# A minibinder on the strands and loops of a PsbP domain

The surface covered by this 68-residue minibinder is a patch of strands and loops, mixing aromatic, polar and charged side chains, on a PsbP C-terminal domain-containing protein from Trebouxiophyceae. All structures here are predicted, and the binding outcomes are computed from them, not measured.

Target sequence: MPGAYGLPQLRGSGEFKLYDDFDQEFVFEYPRSWVGRSNSLRQGVYVSDFNTADKAVVEIFPEPSSADMVLEVVRRAVSPGQEIGGDARLILPDERRIKSETVDIDDMRYTYIRFPSETVTRSGYQIRRKNFAVAAAKGGRVYSLVASARSDQYNAQKEQILQHIQGSFRLRR

Starting binder: MTYRVFYAALFEFFPIEGATPEEAVRAFARDIIGLKEFDLRSDGDRFTVTPIGEDAPAKEIEVEPAPQ

The predicted pose of the binder on its target:
């Protein structure tokens, strides 16, 4: 296959950087222009575009004993948890709008999830997103990444970026 | 002036008009969240909004300066 690998436009790897902290049990790629942010209320790794609301959030939570892992990932994406004190209302998407599939990669099972989300604040302010998530269970815990963009800013380029982030997520062995 | 108010609990940015960062945070707490009474404390670019008369946690809010 000579010649094909000599074309600079065949690779987009320069647009993304790797999150690979040796103390973490996962890796993923995100746009080079995005920045890390701290969140004192929720433990996790999160990165976002400084100029938009595009973001990717990695969370780790106990594996549900009998609950649907897909619905738990969705619920966590639309509800930041108890710390918001009723500032926003949980609105689960219709189950028919949640698309998921499971793929085995290197002896690890990954569940890929795509869903719309809506958060309504206490004053009635609406935040709608398109979400691309991936989750895997290991050692009694679920490792999830949710990449999303606001629905009113969504386009094909953002879809490609979010899918790349989603597809790059791997648990370390 | 437009400020970018970051609400950590939602991991969301909100464009809010205000004369100062403090005014933008007060407008956010009142208009977006819907709080009636609250205390506001600042530490650099971070603000803590503490609801008054409600059994609700304090809210951590950051304000980003407007782009040049």
């Amino acid at each position: 296959m000579p010649g094909a690998y000599g074309l600079p436009q065949l690779r987009g790897s320069g647009e993304f950087k790797l999150y690979d902290d040796f103390d973490q049990e996962f890796v993923f790629e995100y746009p080079r222009s995005w920045v890390g942010r701290s969140n004192s209320l929720r433990q996790g790794v999160y990165v976002s575009d400084f100029n938009t609301a595009d973001k990717a959030v990695v969370e780790i939570f106990p594996e549900p004993s009998s609950a649907d892992m897909v619905l738990e990932v969705v619920r966590r994406a639309v509800s930041p948890g108890q710390e918001i004190g009723g500032d926003a209302r949980l609105i689960l998407p219709d189950e028919r709008r949640i698309k998921s599939e499971t793929v085995d990669i290197d002896d690890m099972r990954y569940t890929y999830i795509r869903f719309p989300s809506e958060t309504v604040t206490r004053s009635g302010y609406q935040i709608r997103r398109k979400n691309f998530a991936v989750a895997a269970a290991k050692g009694g815990r679920v490792y999830s990444l949710v990449a999303s963009a606001r629905s009113d800013q969504y386009n094909a380029q953002k879809e490609q970026i979010l899918q790349h982030i989603q597809g790059s997520f791997r648990l370390r062995r | 002036m437009t400020y970018r108010v970051f609400y950590a609990a939602l991991f969301e940015f909100f464009p809010i008009e205000g004369a100062t960062p403090e005014e933008a945070v007060r407008a956010f707490a009142r208009d977006i969240i819907g709080l009636k009474e609250f205390d506001l404390r600042s530490d650099g670019d971070r603000f803590t909004v503490t609801p008054i008369g409600e059994d609700a946690p304090a809210k951590e809010i950051e304000v980003e300066p407007a782009p040049q």

Each round applies several mutations to the incumbent, the best design so far. Mutated positions always belong to the binder.

## The binder's first strands and helix

In round 1, the predicted outcome of Tyr7Glu/Leu10Pro/Phe13Ile/Pro57Thr is a large loss of binding. The model finds no reliable placement for the variant. Tyr7 normally hydrogen-bonds to the target's Asp87, which a glutamate may repel, and proline could distort the loop where Leu10 meets target Pro80.

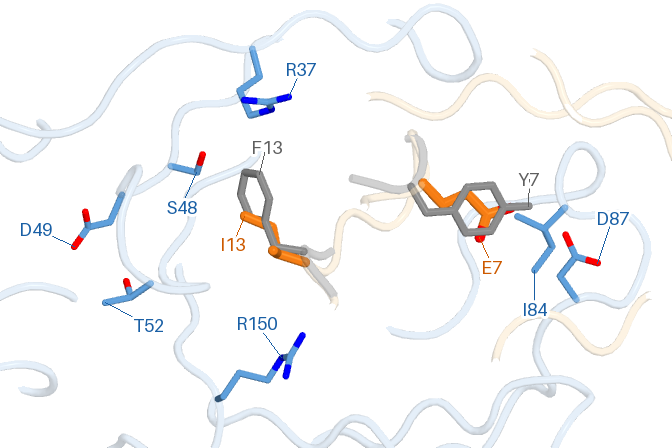
Phe13Ile and Tyr7Glu, laid onto the earlier pose near target Arg37, Asp87 and Arg150, with old side chains gray, new ones orange and target residues blue. Each close-up shows one of several predicted models, with close polar atoms joined by dashes; the description keeps to bonds found in a majority of the models.

In round 2, Phe6Arg/Tyr7Ile/Ile33Pro/Glu54Asp renders the modelled binder less sticky. It docks differently, losing Phe6's packing against target Arg37 and Glu54's salt bridge to target Arg122. Ile33's main-chain hydrogen bond to target Ser123 also goes, plausibly because proline has no amide hydrogen to donate.

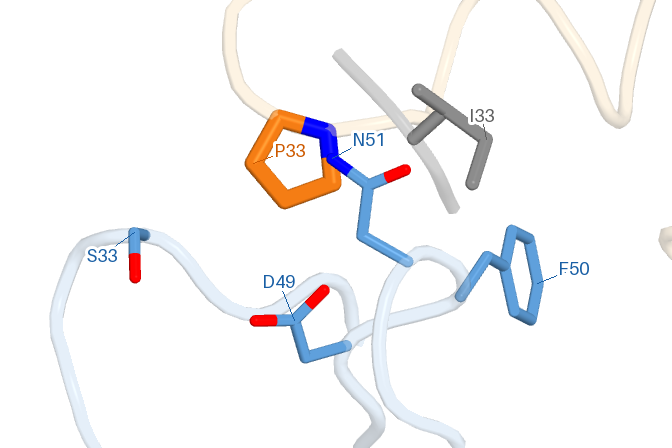
Ile33Pro near target Asp49, Phe50 and Asn51, with the old binder laid onto the new pose.

Once the Arg4Val/Glu12Ile/Ile33Trp/Glu64Trp variant of round 3 is considered, binding is expected to fall sharply. No convincing complex forms. In the incumbent, Glu12 pairs with the target's Lys55, Arg129 and Arg150, and Glu64 with its Arg37. Hydrophobic replacements presumably leave these positive charges without partners.

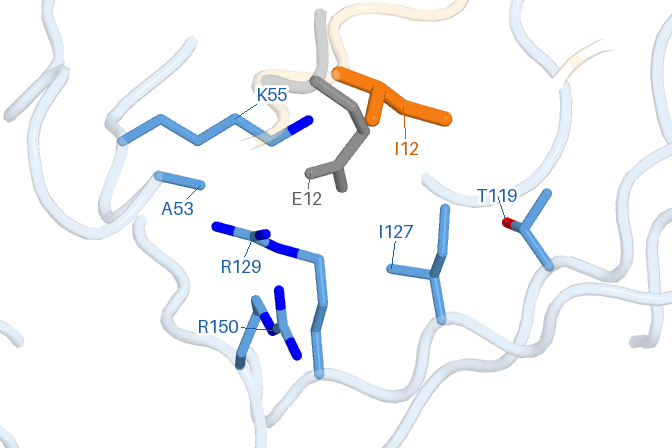
Glu12Ile with target Lys55, Ile127, Arg129 and Arg150.

In terms of predicted binding, round 4's Tyr7Phe/Leu10Phe/Phe13Leu/Pro57Asp makes the binder far inferior to the incumbent. Its position on the target becomes uncertain. Phe7 lacks the hydroxyl suited to bonding with target Asp87, and Asp57 puts an acid where proline lay against target Glu83 and Gly85. Either could contribute.

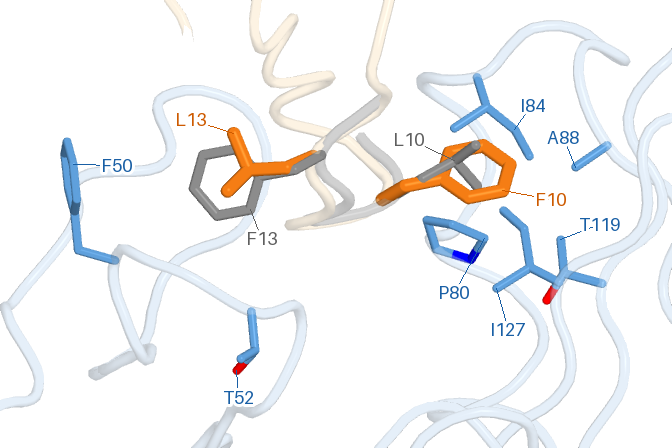
Leu10Phe and Phe13Leu, laid onto the earlier pose near target Phe50, Pro80 and Ile84.

The computed verdict on round 5, Leu10Ala/Ile32Leu/Arg46Lys/Glu60His, is greatly reduced binding. There is no dependable pose to inspect. The binder's Arg46 and Glu60 have no lasting target contacts, so suspicion falls on shortening Leu10 or reshaping Ile32, which rests on target Tyr125. An effect on the binder's own fold is also possible.

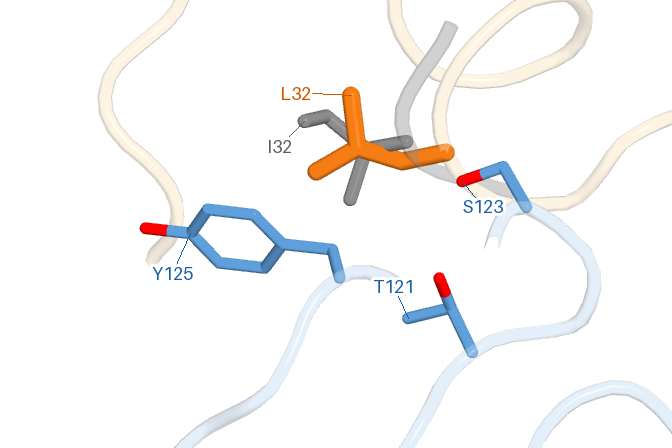
Ile32Leu with target Thr121, Ser123 and Tyr125.

## Around the target's Tyr46, Lys55 and Val57

Round 6, Phe11Met/Glu12Asp/Ile32Tyr/Lys59Ser: a much worse binder by prediction. The complex is poorly defined. Phe11, on the second strand, ordinarily lies against target Arg37, Tyr46, Ser48, Lys55 and Val57. Besides replacing that ring, the variant shortens the acid at 12, enlarges residue 32 and removes Lys59's salt bridge to target Asp87, so the cause is ambiguous.

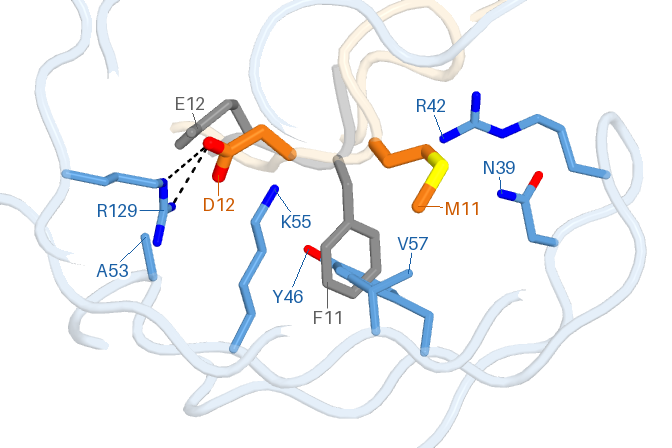
Phe11Met and Glu12Asp with target Tyr46, Lys55, Val57 and Arg129.

The predicted outcome of round 7, Arg4Gly/Phe11Ile/Ile33Lys/Glu64Leu, is a steep loss of binding. Docking is again unresolved. The mutations remove Arg4's hydrogen bond to the backbone of target Phe50 and Glu64's pairing with target Arg37, while branched isoleucine may fit Phe11's site poorly.

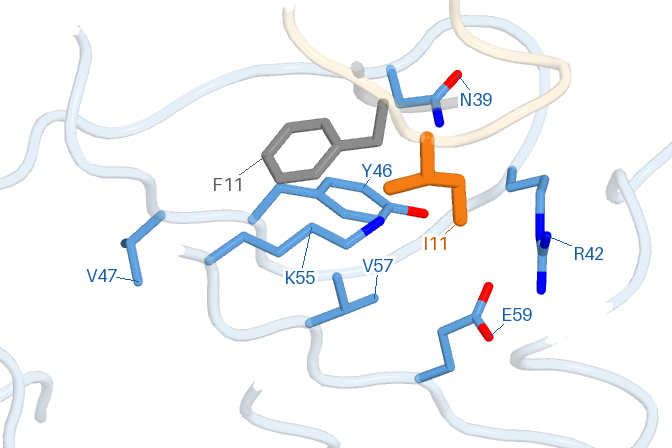
Phe11Ile with target Tyr46, Lys55 and Val57.

In round 8, Phe6Asp/Phe13Glu/Ile33Asp/Glu64Phe renders the binder far less sticky in the model. No trustworthy arrangement emerges. Acids might seem good partners for target Arg37, but they displace the rings that pack against it, and Asp33 would face the like charge of target Asp87.

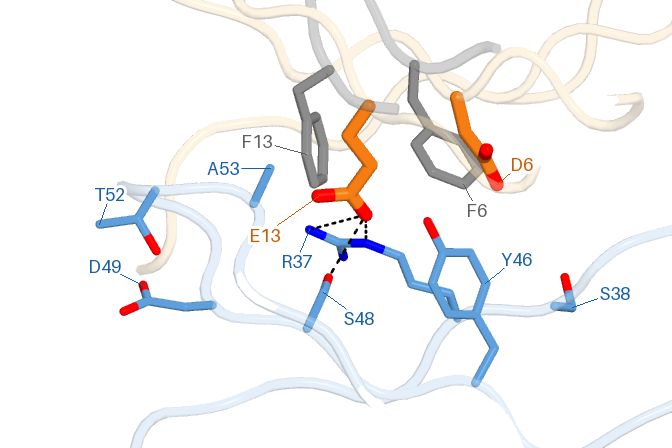
Phe13Glu and Phe6Asp with target Arg37, Tyr46 and Ser48.

With the Phe11Leu/Glu12Arg/Phe14Tyr/Ile32Val variant of round 9, binding is expected to decrease greatly. The binder finds no settled position. Charge reversal at 12, beside the target's Lys55, Arg129 and Arg150, is the likeliest problem, although Phe14 and Ile32, both resting on target Tyr125, change too.

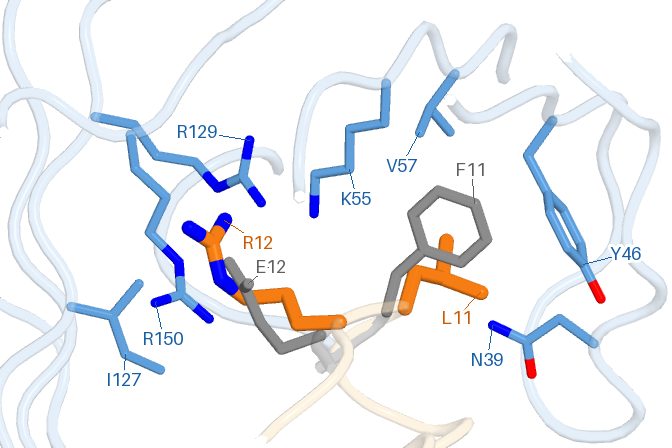
Phe11Leu and Glu12Arg, laid onto the earlier pose near target Tyr46, Lys55, Arg129 and Arg150.

For predicted binding, round 10's Ala9Met/Leu10Val/Phe11Trp/Glu62Tyr leaves the binder well below the incumbent. The model cannot place it securely. Larger side chains may crowd Phe11's site and Ala9's contact with target Ile84, and tyrosine cannot replace Glu62's salt bridge to target Arg37.

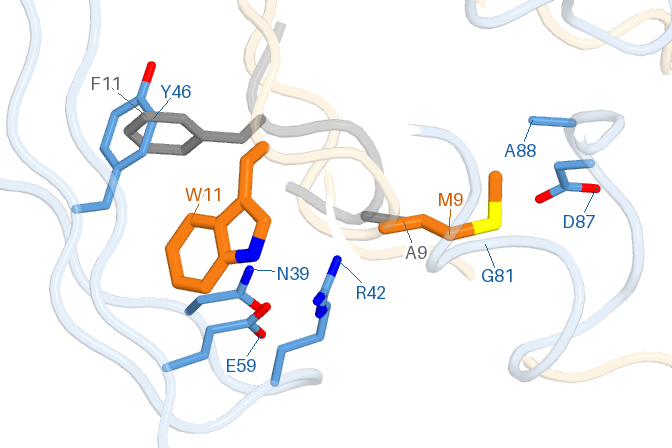
Phe11Trp and Ala9Met with target Arg42, Tyr46 and Asp87.

The computed verdict on round 11, Phe6Tyr/Phe11Met/Phe13Met/Ala56Leu, is improved binding, and this variant becomes the incumbent. Tyr6 keeps target Arg37 and reaches Tyr46. Met11 lies against target Arg42, Tyr46 and Val57, adding a main-chain hydrogen bond to Tyr46. Met13 moves from target Arg37 to Thr52 and Ala53, and Leu56 meets target Arg122, though Ala9 leaves target Ile84.

Flexible methionines may follow this surface better than rigid rings, but the credit cannot be divided. Phe11Met also appears in round 6, which suggests that its companions there were the trouble.

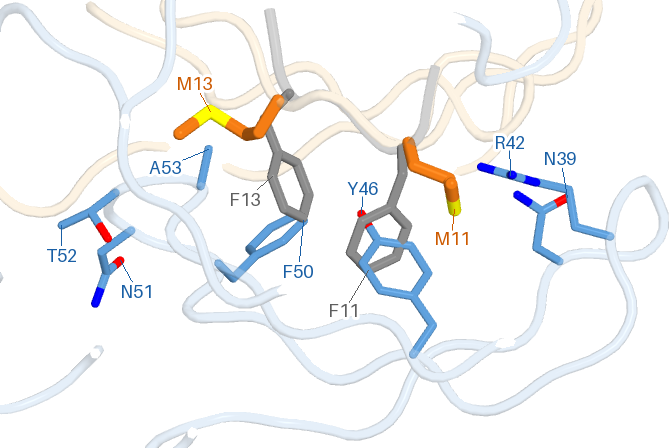
Phe11Met and Phe13Met with target Arg42, Tyr46, Thr52 and Ala53.

Round 12, Tyr6Phe/Tyr7Lys/Met13Phe/Glu54Ala: a far worse binder in the prediction. The contacts explain little of so large a drop, since Phe6 and Phe13 both pack against target Arg37 and Tyr46, and Lys7 pairs with target Asp87. The clearest casualty is Glu54's salt bridge to target Arg122.

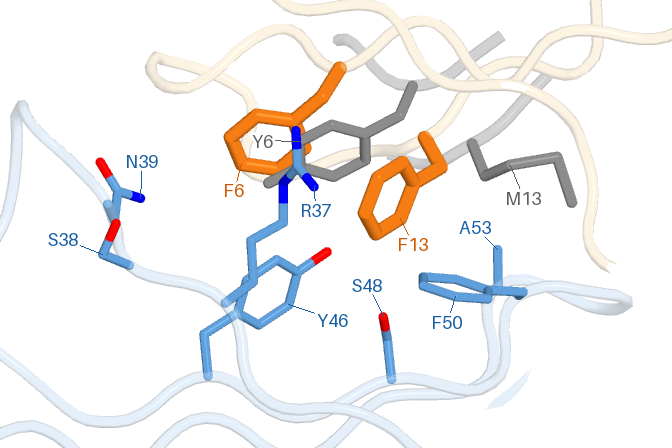
Met13Phe and Tyr6Phe with target Arg37, Tyr46 and Ser48.

## The rim at the target's Asn39 and Phe50

The predicted outcome of round 13, Ala8Gly/Met11Ser/Glu54Gly/Leu56Thr, is a loss of binding. The binder adopts another pose, with Ser11 only grazing target Ile84 and Thr119, and Thr56 bonding to target Asn51. Removing Met11's nonpolar bulk and both side-chain contacts with target Arg122 probably leaves too little to hold the original arrangement.

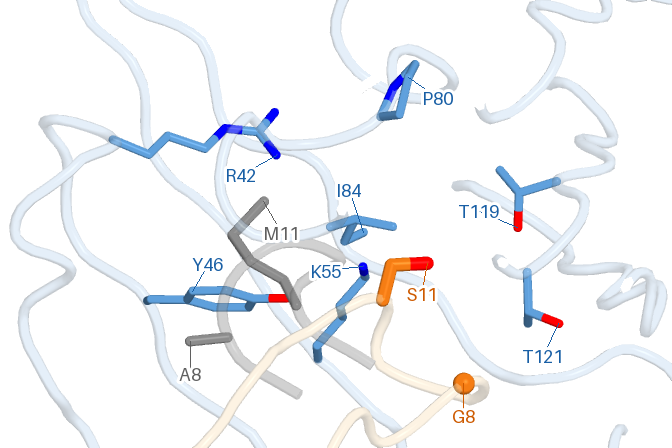
Met11Ser and Ala8Gly with target Tyr46, Ile84, Thr119 and Thr121.

In round 14, Arg4Tyr/Ala8Glu/Pro15His/Glu60Ile renders the modelled binder stickier, giving a new incumbent. Glu8 retains alanine's main-chain bond to target Asn39 and adds hydrogen bonds to the side chain and backbone of target Ser40. His15 bonds to the backbone of target Phe50 and Asn51, where proline had no lasting contact. Tyr4 lies against that same pair, while Ile60 stays off the target.

Tyr6 also gains a bond to target Asn39, and Met13 meets target Phe50, though Met11 loses its bond to target Tyr46. Exposed loops offer free polar groups, and engaging them plausibly accounts for the gain.

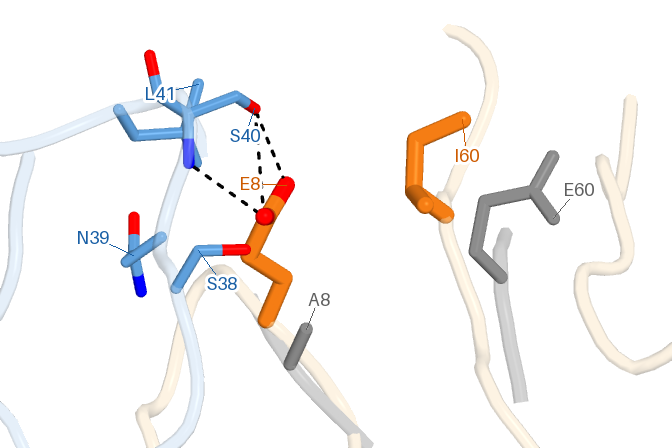
Ala8Glu and Glu60Ile, with target Ser38, Asn39, Ser40 and Leu41.

Once round 15's Glu8Val/Phe14Arg/Asp31Glu/Leu35Gly is considered, binding is expected to drop far below the incumbent's. The pose shifts, and Val8, with no polar side chain for target Ser40, lands on target Thr121, Tyr125 and Ile127. Arg14 loses phenylalanine's packing on the last two, and residues 31 and 32 give up main-chain bonds to target Ser123 and Thr121, respectively.

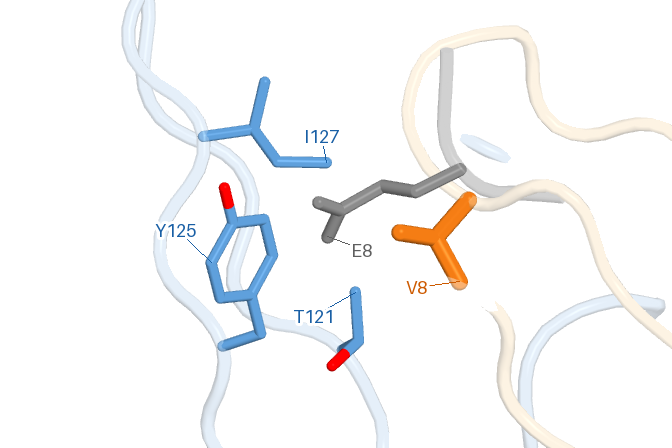
Glu8Val near target Thr121, Tyr125 and Ile127, with the old binder laid onto the new pose.

In terms of predicted binding, round 16's Glu8Met/Asp31Tyr/Leu56Arg/Glu64Lys makes the binder inferior to the incumbent. Met8 merely brushes the target's Asn39 loop, and Lys64 forfeits the salt bridge to target Arg37. Arg56 pairs with target Asp87 but sits near the like charge of target Arg122. Tyr31 keeps the main-chain bond to target Ser123, so it seems the least likely culprit.

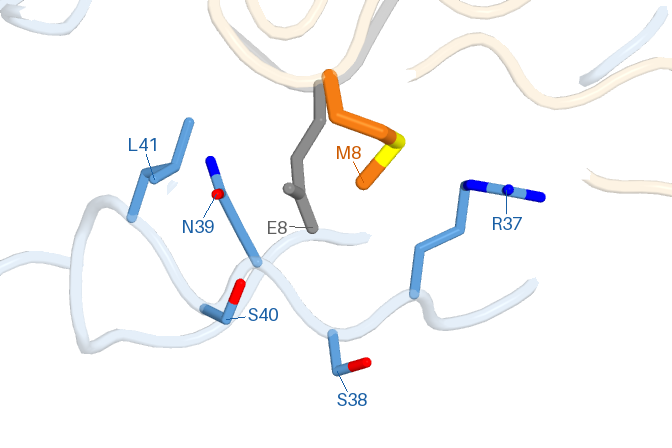
Glu8Met with target Arg37, Ser38, Asn39 and Ser40.

## The edge at the target's Asp87 and Arg122

The computed verdict on round 17, Tyr7His/Lys36Pro, is improved binding, and both mutations are kept. His7 preserves tyrosine's hydrogen bond to target Asp87 with less packing, and Lys59 gains a bond to the backbone of target Gly85. Pro36 only skims target Arg122, but may stiffen its own loop or remove an unhelpful positive charge. These modest contact changes do not settle which mutation matters.

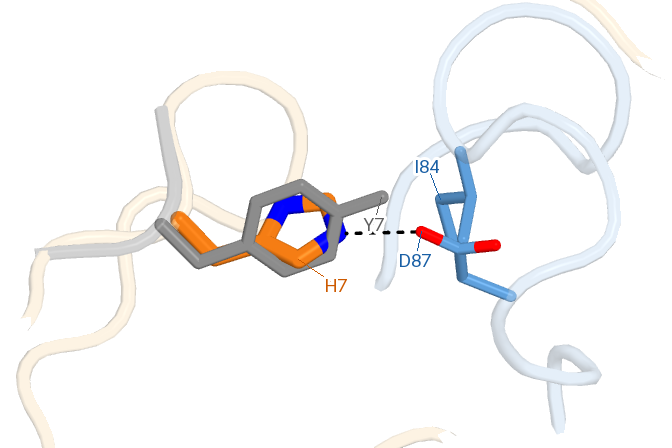
Tyr7His with target Ile84 and Asp87.

## The interface as a whole

The best design combines the mutations of rounds 11, 14 and 17. It is predicted to bind far better than the starting binder, through a confidently modelled interface.

Final binder: MTYYVYHEALMEMFHIEGATPEEAVRAFARDIIGLPEFDLRSDGDRFTVTPIGEDLPAKIIEVEPAPQ

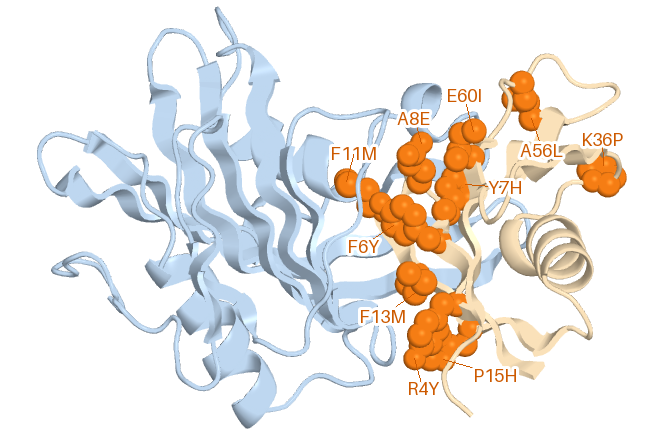
The final complex, with the target pale blue, the binder pale orange and side chains that differ from the start as orange spheres.

Because mutations always come in groups, each preference is an inference. The predictions favor nonpolar side chains along the binder's second strand: Met11 against target Arg42, Tyr46 and Val57, Met13 against target Phe50, and Phe14 against target Tyr125 and Ile127. Aromatic Tyr4 and Tyr6 cover target Phe50 and Arg37, respectively. Ile32 and Ile33 supply packing and main-chain bonds around target Thr121 to Tyr125.

They also favor acids facing the target's bases: Glu12 for Lys55 and Arg129, Glu54 for Arg122, and Glu62 and Glu64 for Arg37. At the rim, hydrogen-bonding side chains suit the target's loops, with Glu8 at Ser40, His15 at Phe50 and Asn51, and His7 and Lys59 at Asp87.

The changes to avoid, on these predictions, are removing or reversing those acids, placing acids beside target Asp87, putting charges in place of the packing residues at 6, 13 or 14, shrinking residue 11 to serine, and disrupting the main-chain bonding at 33 with proline.